Ranking antibody Fv variants against 2-iminobutanoate/2-iminopropanoate deaminase

The target is 2-iminobutanoate/2-iminopropanoate deaminase from Alphaproteobacteria.

Target sequence: MKRISTGSPFEKSLGYSRAIAKGGWCFVSGVTGYDYNTMEMPEGIADQARNCFATIRAVLSEAGFALEDVVRVQYTVVDGVLVQELAPALGEAFGDIRPAATMVIAGLIRPEMLVEIEVTAFKG

Starting Fv, with heavy (HC) and light (LC) chains each numbered sequentially: VH: QVQLVQSGAEVKKPGASVKVSCKASGYTFTSYLIHWVRQAPGQGLEWVGWIAPKNGFAFYAQKFRGRVTMTRDTSISTAYMELSRLRSDDTAVYYCAREVPGSKRKGGILDPWGRGTLVTVSS VL: QAVLTQPPSVSGAPGQRVTISCTGSSSNIGAIKHLHWYQQLPGTAPKLLIYEFNKRASGVPDRFSGSKSGTSASLAITGLQAEDEADYYCQSVEGNPLAIVFGGGTQLTVL

Folding the sequences together gives this model.
């Protein structure tokens, strides 16, 4: 089992890892639209999603996976009116990969967060 | 004028609880996080946690988990911090502060601060 | 994890320039991406002074300035005045969810 970590003490205190790779699977915790190099949050949901996918690609690569290995995705979107604006970013990332997907409308923990993306990858 | 008005000083015995209030005015209360920061006499600033008033979600520094609860009442634009099982080393001034976005929505800017609430824990 | 180190004290004479450093540990080099400075006058709440390394908060005189280099940031005060005698804190952010990290504070004495 390989644990991918940010090194944050909050991973221990909240009981989570950035990702877990085990038995040909990689489980990536929900990712929001921060650019973690700059801590910038784009104003629009589409660019937030593009940042989510950039983070997910980096985490998967560290675990020995690629975005093409993603078989399951969950989207949490804060307001249904934003889904049409979000859609182009989803197509850019997954238009050819087409993982099994769930989208829910729910609140996120900070006001600037518009979308959170969680993926599961498999190499088998 | 954006203001955060805090409740008055409290004196408590060890083992008790204290609930400090922070009433916001001059802005949309549910649009910005409220942080709590304490400062023991003669010491530096110590972050306690934050609450998102829109949804009530709170995130606490590890040191305070299990003893602190942050709540809010959006009908009166007021945030609360309750600290339980008080010890003498919880004696401090407790500040509330609003988090505002910076350029490109960078977070973590605290402006303004309340004037602080002194909590004294003595036997 | 993230640690912001400040000198405990600095001093200067009226009219002089002082600098206050704020250094991130090597384990948090990326944590110095959001850095803000607060001034705390004796007996008062902290007040936002500089945000995002080098932007002055409203009403802050231009003799206060901030800069960054690598894992360090600096607050500079030129034309030092008696009323600048205060504690100064740097502050950054870390983690997911986002948490606040304060430096230990620097006591500025005007001689």
């Amino acid at each position: 089992m390989k644990r991918i970590s940010t090194g944050s003490p909050f991973e221990k205190s909240l009981g989570y890892s950035r990702a877990i790779a085990k038995g040909g699977w990689c489980f990536v915790s929900g990712v929001t639209g921060y650019d973690y190099n700059t801590m910038e949050m784009p104003e629009g949901i589409a660019d937030q999603a593009r940042n989510c996918f950039a983070t997910i690609r980096a985490v998967l690569s560290e675990a020995g996976f690629a975005l093409e290995d993603v078989v399951r995705v969950q989207y949490t979107v804060v307001d249904g009116v934003l889904v049409q604006e979000l859609a182009p970013a989803l197509g850019e990332a997954f238009g050819d990969i087409r993982p099994a997907a769930t989208m829910v409308i729910a609140g996120l923990i900070r006001p600037e967060m518009l979308v959170e993306i969680e993926v599961t990858a498999f190499k088998g | 004028q954006v203001q955060l008005v805090q409740s008055g000083a409290e004196v408590k015995k060890p083992g008790a609880s204290v609930k400090v209030s922070c009433k916001a005015s001059g802005y949309t209360f549910t649009s910005y996080l409220i942080h709590w920061v304490r400062q023991a006499p003669g010491q530096g600033l110590e972050w306690v946690g934050w609450i998102a008033p829109k949804n009530g979600f709170a995130f606490y520094a590890q040191k305070f988990r299990g003893r602190v609860t942050m709540t809010r009442d959006t009908s009166i634009s007021t945030a609360y911090m309750e600290l339980s099982r008080l010890r003498s080393d919880d004696t401090a001034v407790y500040y509330c502060a609003r988090e505002v976005p910076g350029s490109k929505r960078k977070g973590g800017i605290l402006d303004p601060w309340g004037r602080g609430t002194l909590v004294t824990v003595s036997s | 994890q993230a640690v912001l180190t400040q000198p405990p004290s600095v001093s200067g004479a009226p009219g002089q320039r002082v600098t206050i450093s704020c250094t991130g540990s090597s384990s948090n080099i990326g944590a110095i991406k959001h850095l803000h400075w607060y001034q705390q006058l004796p007996g008062t709440a902290p007040k936002l002074l500089i945000y995002e390394f080098n932007k002055r908060a409203s009403g802050v005189p231009d003799r206060f300035s901030g800069s960054k280099s690598g894992t360090s940031a600096s607050l500079a005060i030129t034309g030092l005045q008696a009323e600048d005698e205060a504690d100064y804190y740097c502050q950054s952010v870390e983690g997911n969810p986002l948490a606040i990290v304060f430096g230990g504070g620097t006591q500025l004495t005007v001689l």

All structures and outcomes here come from computation, not from experiment.

1. The first step applies HC K104R + LC I100A to the starting Fv. HC Lys104, in CDR-H3, lies against target Glu40 and shares a backbone hydrogen bond with target Met41, while LC Ile100 has no stable contact. The variant ranks about the same, so the start remains the current lead. HC Arg104 gains a salt bridge to target Glu40 but loses the backbone bond, plausibly an even trade.

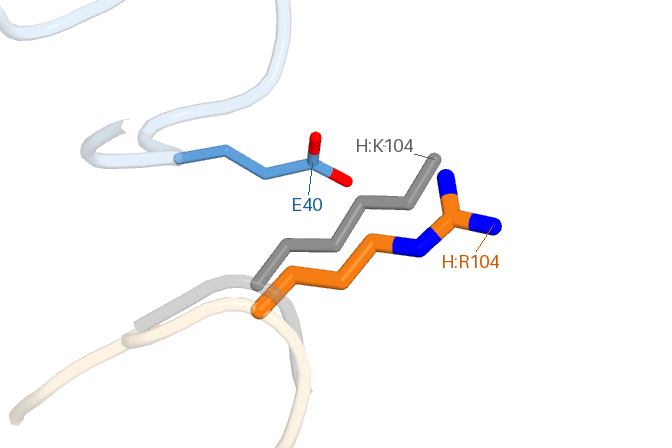
HC K104R beside target Glu40, with the old side chain gray, the new one orange and the target blue. In every panel, a dashed line is a polar contact in that particular model; the discussion ignores those that don't recur across predictions.

2. HC F59R replaces a CDR-H2 ring that rests on target Phe10 and Leu14, both helical residues. It ranks far worse and is dropped. No reliable pose emerges, but a charged side chain probably suits this hydrophobic patch poorly.

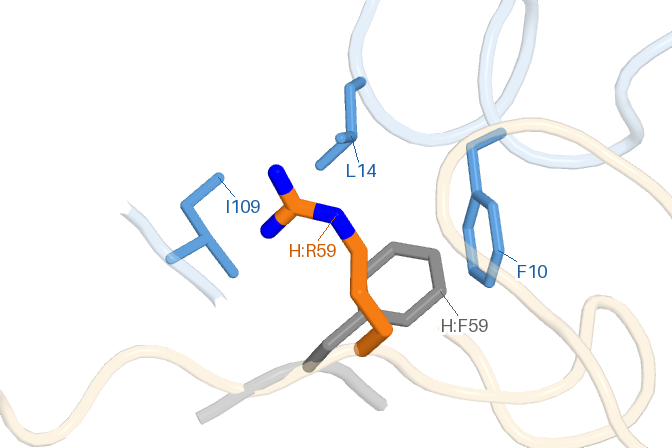
HC F59R with target Phe10, Leu14 and Ile109.

3. HC K106L changes a CDR-H3 lysine lying against target Glu40. Predicted binding is essentially unchanged, and the lysine stays. Leucine makes the same contact, suggesting that the charge matters little here.

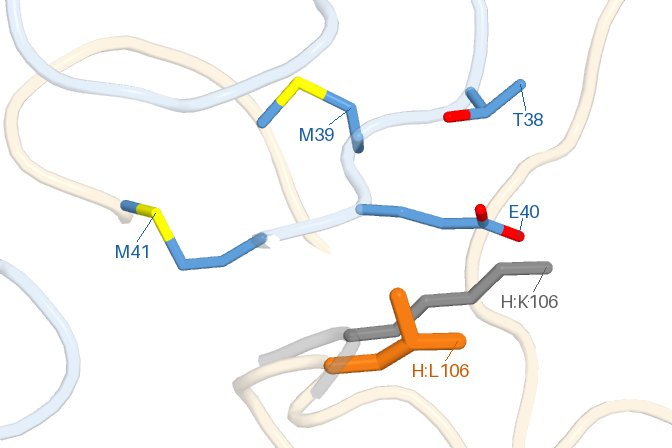
HC K106L with target Thr38, Met39, Glu40 and Met41.

4. HC G107P alters a CDR-H3 glycine with no lasting target contact. It outperforms the current lead in silico and takes its place. The proline ring sits against target Tyr34 and Met39. Nearby, HC Arg105 gains a hydrogen bond to the target Glu112 backbone, and HC Lys106 a salt bridge to target Glu40. Proline likely helps by supplying nonpolar surface and stiffening the loop.

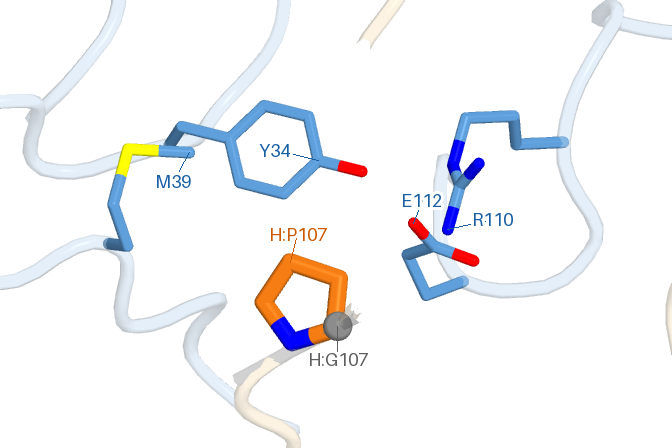
HC G107P with target Tyr34, Met39, Arg110 and Glu112.

5. LC P97F enlarges a CDR-L3 residue touching target Leu14 and Ile109. The ranking hardly moves, and the mutation is not kept. Phenylalanine also reaches target Tyr16, but LC Asn96 loses its backbone hydrogen bond to that residue, which may cancel the gain.

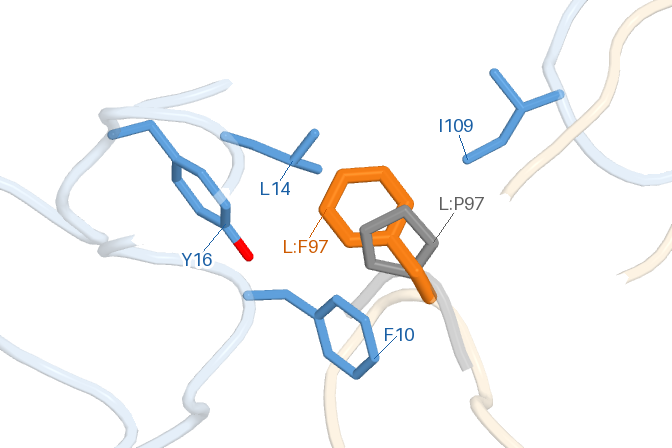
LC P97F with target Phe10, Leu14, Tyr16 and Ile109.

6. In HC R105W + LC P97M, the outgoing arginine contacts target Met41, Glu43 and Glu112, and the proline target Leu14 and Ile109. The pair is predicted to weaken binding greatly and is discarded. Tryptophan gives up target Glu43 and the hydrogen bond to the Glu112 backbone, methionine loses target Leu14, and HC Lys104 disengages too. The bulky indole may displace CDR-H3, though either mutation could be responsible.

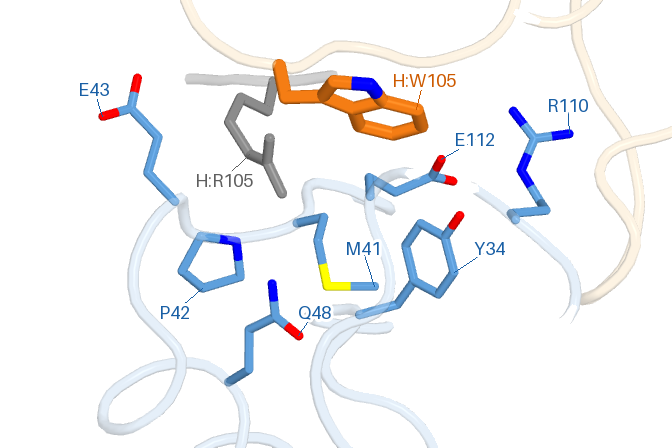
HC R105W with target residues including Met41, Glu43 and Glu112.

7. LC H34L + N96D changes a CDR-L1 histidine resting on target Met39 and a CDR-L3 asparagine with a backbone hydrogen bond to target Tyr16. This variant ranks better and becomes the current lead. Both contacts survive, and LC Asp96 adds a salt bridge to Arg18 on a target strand. That charge pair is an appealing explanation, but leucine may also suit the nonpolar methionine, and this step cannot separate the two.

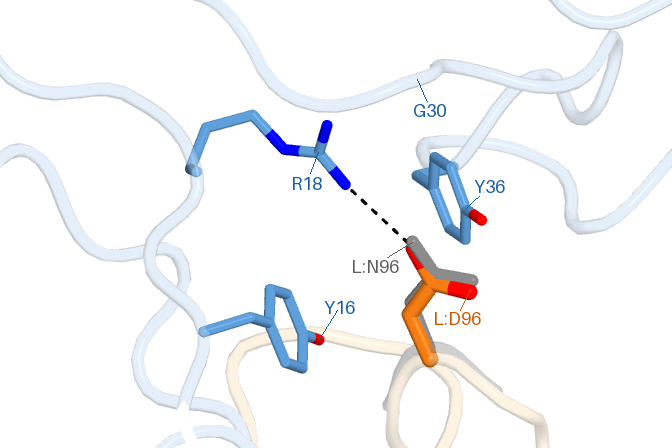
LC N96D with target Tyr16, Arg18, Gly30 and Tyr36.

8. LC D96P + L98F replaces that aspartate and a leucine contacting target Tyr34 and Met39. The result is roughly a tie, so neither is adopted. LC Pro96 exchanges both polar bonds for contact with target Tyr34 and Tyr36, and LC Phe98 extends to target Arg110. The added packing may offset the lost bonds.

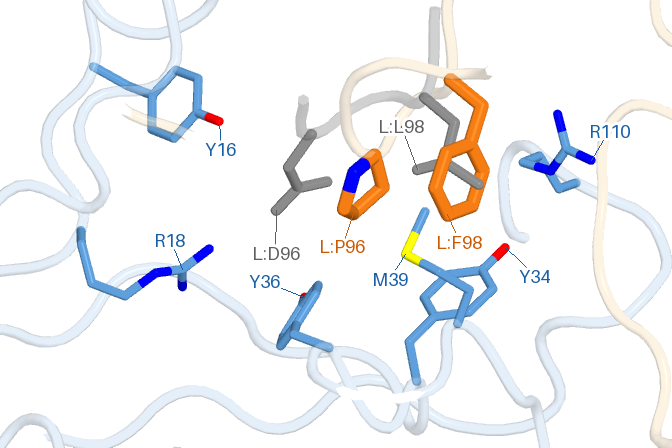
LC D96P + L98F with target Tyr16, Arg18, Tyr34, Tyr36, Met39 and Arg110.

9. HC P107G + LC G30R reverts the proline lying on target Tyr34 and Met39 and changes a CDR-L1 glycine with no regular partner. It underperforms in silico, and the current lead stands. HC Gly107 only grazes target Met39, and LC Arg30 finds no stable contact. Given step 4, losing the proline is the likelier cause.

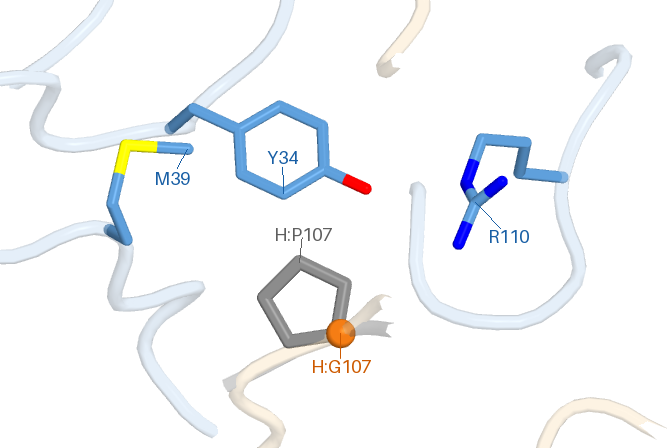
HC P107G with target Tyr34, Met39 and Arg110.

10. LC G95K adds a long side chain where CDR-L3 just brushes target Ser8. It ranks about level and is left out. The lysine reaches target Tyr36, but LC Pro97 loses target Ile109 and LC Leu98 shifts from target Met39 to Arg110, so contacts seem merely redistributed.

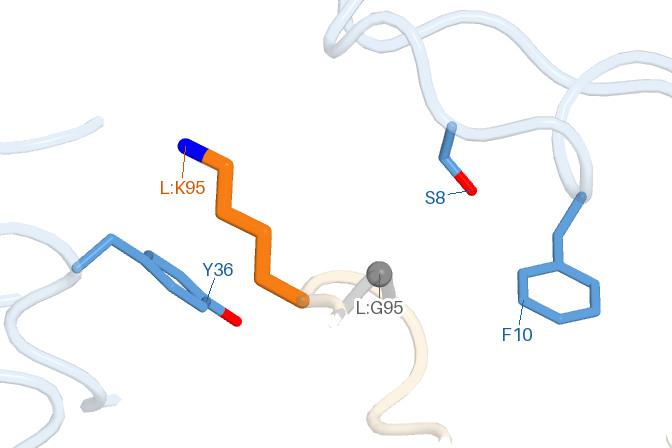
LC G95K with target Ser8, Phe10 and Tyr36.

11. HC N55S + R105H changes a CDR-H2 asparagine hydrogen-bonded to the target Leu108 backbone and an arginine that now touches target Met41 and forms a salt bridge with target Glu43. Little change in binding is predicted, and the current lead is retained. Both polar bonds disappear, yet histidine still lies along target Met41 and Glu43. A restored salt bridge from HC Lys106 to target Glu40 may compensate.

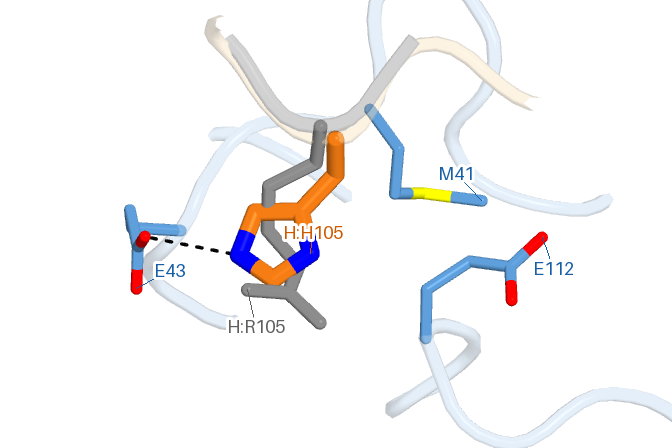
HC R105H with target Met41, Glu43 and Glu112.

12. HC A52N + LC P97F changes a CDR-H2 alanine at the edge of target Ile109 and the proline on target Leu14 and Ile109. The combination is predicted to strengthen binding, and both are carried forward. HC Asn52 hydrogen-bonds to the target Ile109 backbone and contacts target Pro111. LC Phe97 adds target Tyr16, to which LC Asp96 now bonds through its side chain. The tie in step 5 points toward the asparagine, but the phenylalanine has a different neighbor now and may contribute.

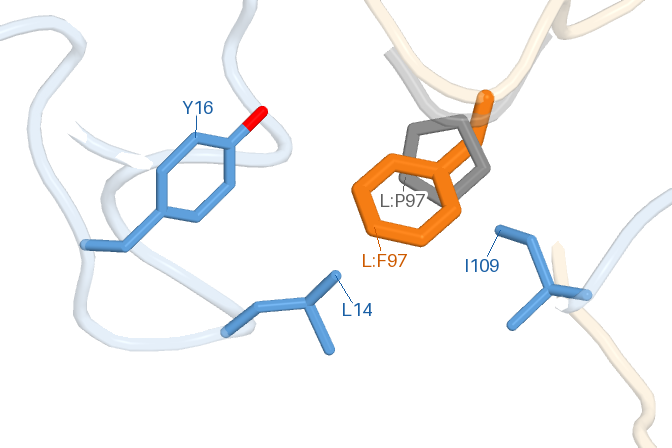
LC P97F with target Leu14, Tyr16 and Ile109.

13. HC F59R + LC E94Q replaces the ring on target Phe10 and Leu14 and a glutamate that skims target Pro9. It ranks worse and is set aside. The arginine still reaches both hydrophobic residues, and the glutamine settles against target Pro9, while LC Asp96 ends up near the like-charged target Glu11. Together with step 2, this suggests that arginine can occupy the patch without matching its chemistry.

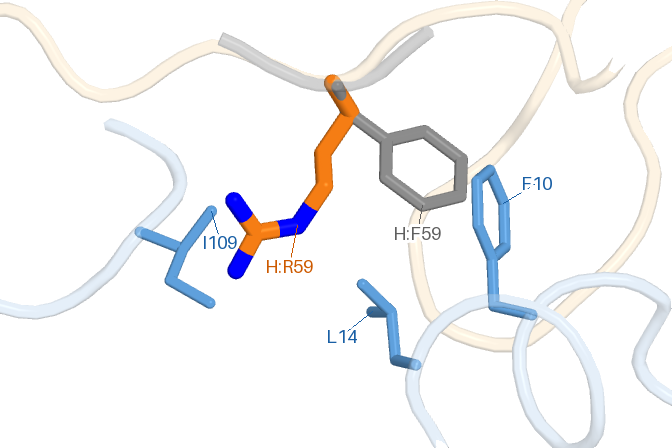
HC F59R with target Phe10, Leu14 and Ile109.

14. HC S31W + LC F97Y alters a CDR-H1 serine on the fringe of target Pro111 and the ring contacting target Leu14, Tyr16 and Ile109. The variant performs comparably in silico and is not retained. Tryptophan stays peripheral, while tyrosine keeps target Leu14 and Ile109 but loses Tyr16. Neither the added bulk nor the hydroxyl appears to find a use.

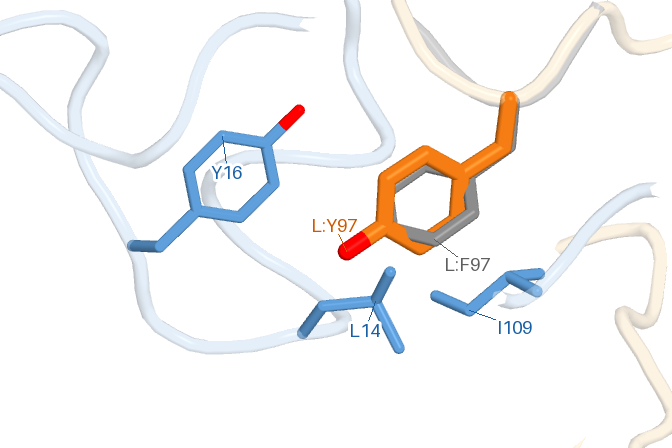
LC F97Y with target Leu14, Tyr16 and Ile109.

15. HC L33W + N55I changes a CDR-H1 leucine on target Pro111 and the asparagine bonded to the target Leu108 backbone. It underperforms by a wide margin in silico and is rejected. Tryptophan contacts target Arg110 and Pro111 and bonds to the Ile109 backbone, but HC Trp50 loses target Arg110, and isoleucine cannot keep the asparagine's hydrogen bond. The new indole may crowd an already well-fitted site.

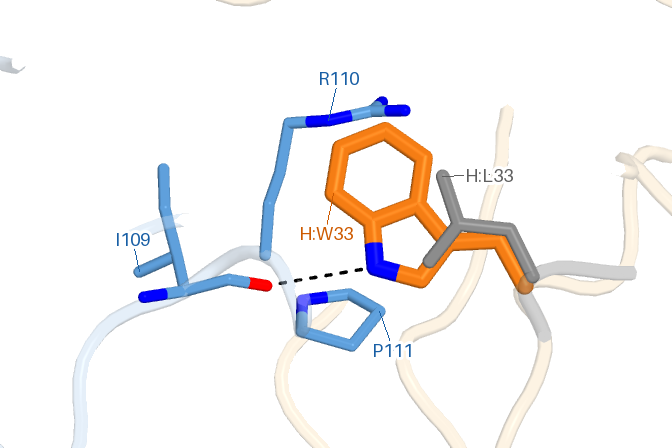
HC L33W with target Ile109, Arg110 and Pro111.

16. HC S31F + N55I replaces the same asparagine along with the serine near target Pro111. It ranks on a par with the current lead, which stays. Phenylalanine scarcely reaches the target, and isoleucine trades the hydrogen bond for nonpolar contact with target Ile109. Since isoleucine is tolerated here, the drop in step 15 probably stems from the tryptophan, alone or in combination.

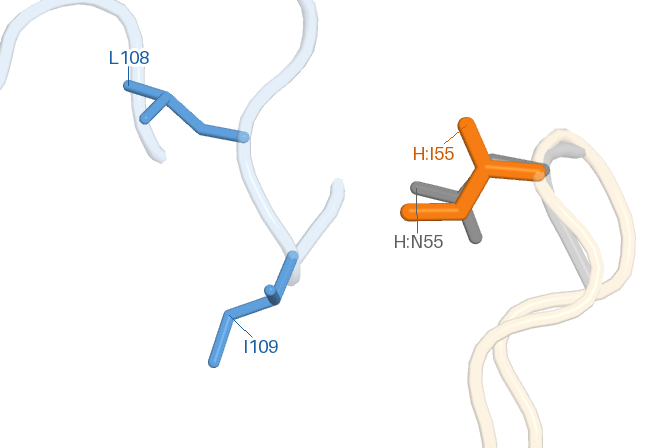
HC N55I with target Leu108 and Ile109.

17. HC K104R + K106S changes both lysines lying against target Glu40, the first also backbone-bonded to target Met41. Predicted binding holds about steady, and neither mutation is kept. Arginine again forms a salt bridge to target Glu40, while serine makes only glancing contact. HC Arg105 takes over the backbone bond to target Met41, suggesting that this stretch can rearrange at little cost.

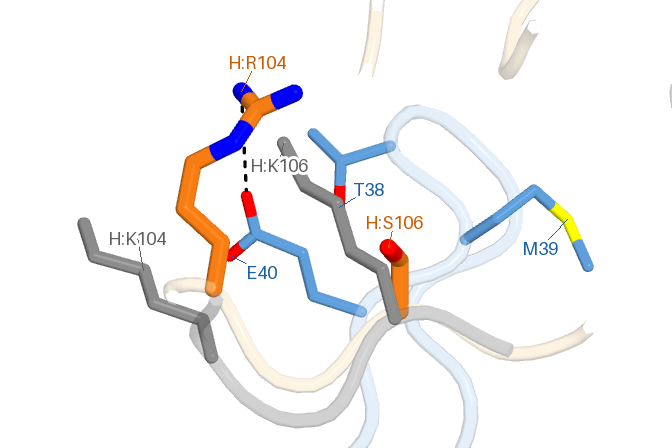
HC K104R + K106S with target Thr38, Met39 and Glu40.

The best design overall is the variant from step 12, carrying HC A52N + G107P and LC H34L + N96D + P97F. It ranks far better than the start, and its interface is predicted with confidence.

Final sequence: VH: QVQLVQSGAEVKKPGASVKVSCKASGYTFTSYLIHWVRQAPGQGLEWVGWINPKNGFAFYAQKFRGRVTMTRDTSISTAYMELSRLRSDDTAVYYCAREVPGSKRKPGILDPWGRGTLVTVSS VL: QAVLTQPPSVSGAPGQRVTISCTGSSSNIGAIKLLHWYQQLPGTAPKLLIYEFNKRASGVPDRFSGSKSGTSASLAITGLQAEDEADYYCQSVEGDFLAIVFGGGTQLTVL

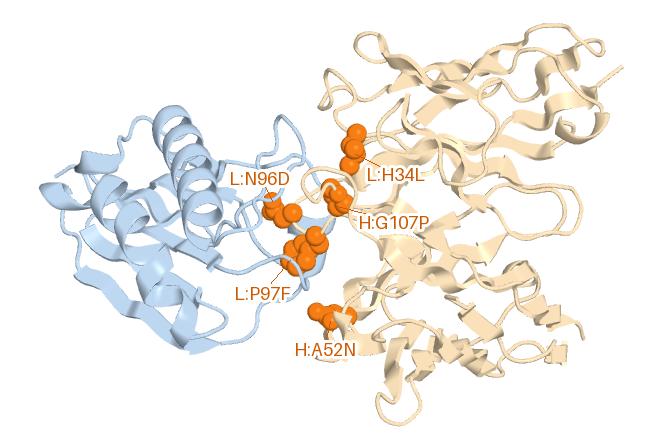
The final complex, with the target pale blue, the binder pale orange and side chains that differ from the start as orange spheres.

The predictions favor nonpolar side chains on the target's hydrophobic patches, most clearly HC Phe59 on target Phe10 and Leu14, and HC Pro107 on target Tyr34 and Met39. Around the target loop from Leu108 to Pro111, the best model uses HC Leu33, Trp50 and Phe57 for packing and HC Glu99 for a salt bridge to target Arg110, though the last three are never varied.

Two further choices are supported only as pairs. One is a leucine at LC 34 on target Met39 with an aspartate at LC 96 facing target Arg18. The other is a small hydrogen-bonding side chain at HC 52 for the target Ile109 backbone with an aromatic ring at LC 97.

HC 31, 55, 104 and 106 and LC 95 tolerate the substitutions tried, without predicted gain. The predictions argue against arginine at HC 59 and glycine at HC 107 and, less certainly, against tryptophan at HC 33 or HC 105, where extra bulk appears to cost neighboring residues their contacts.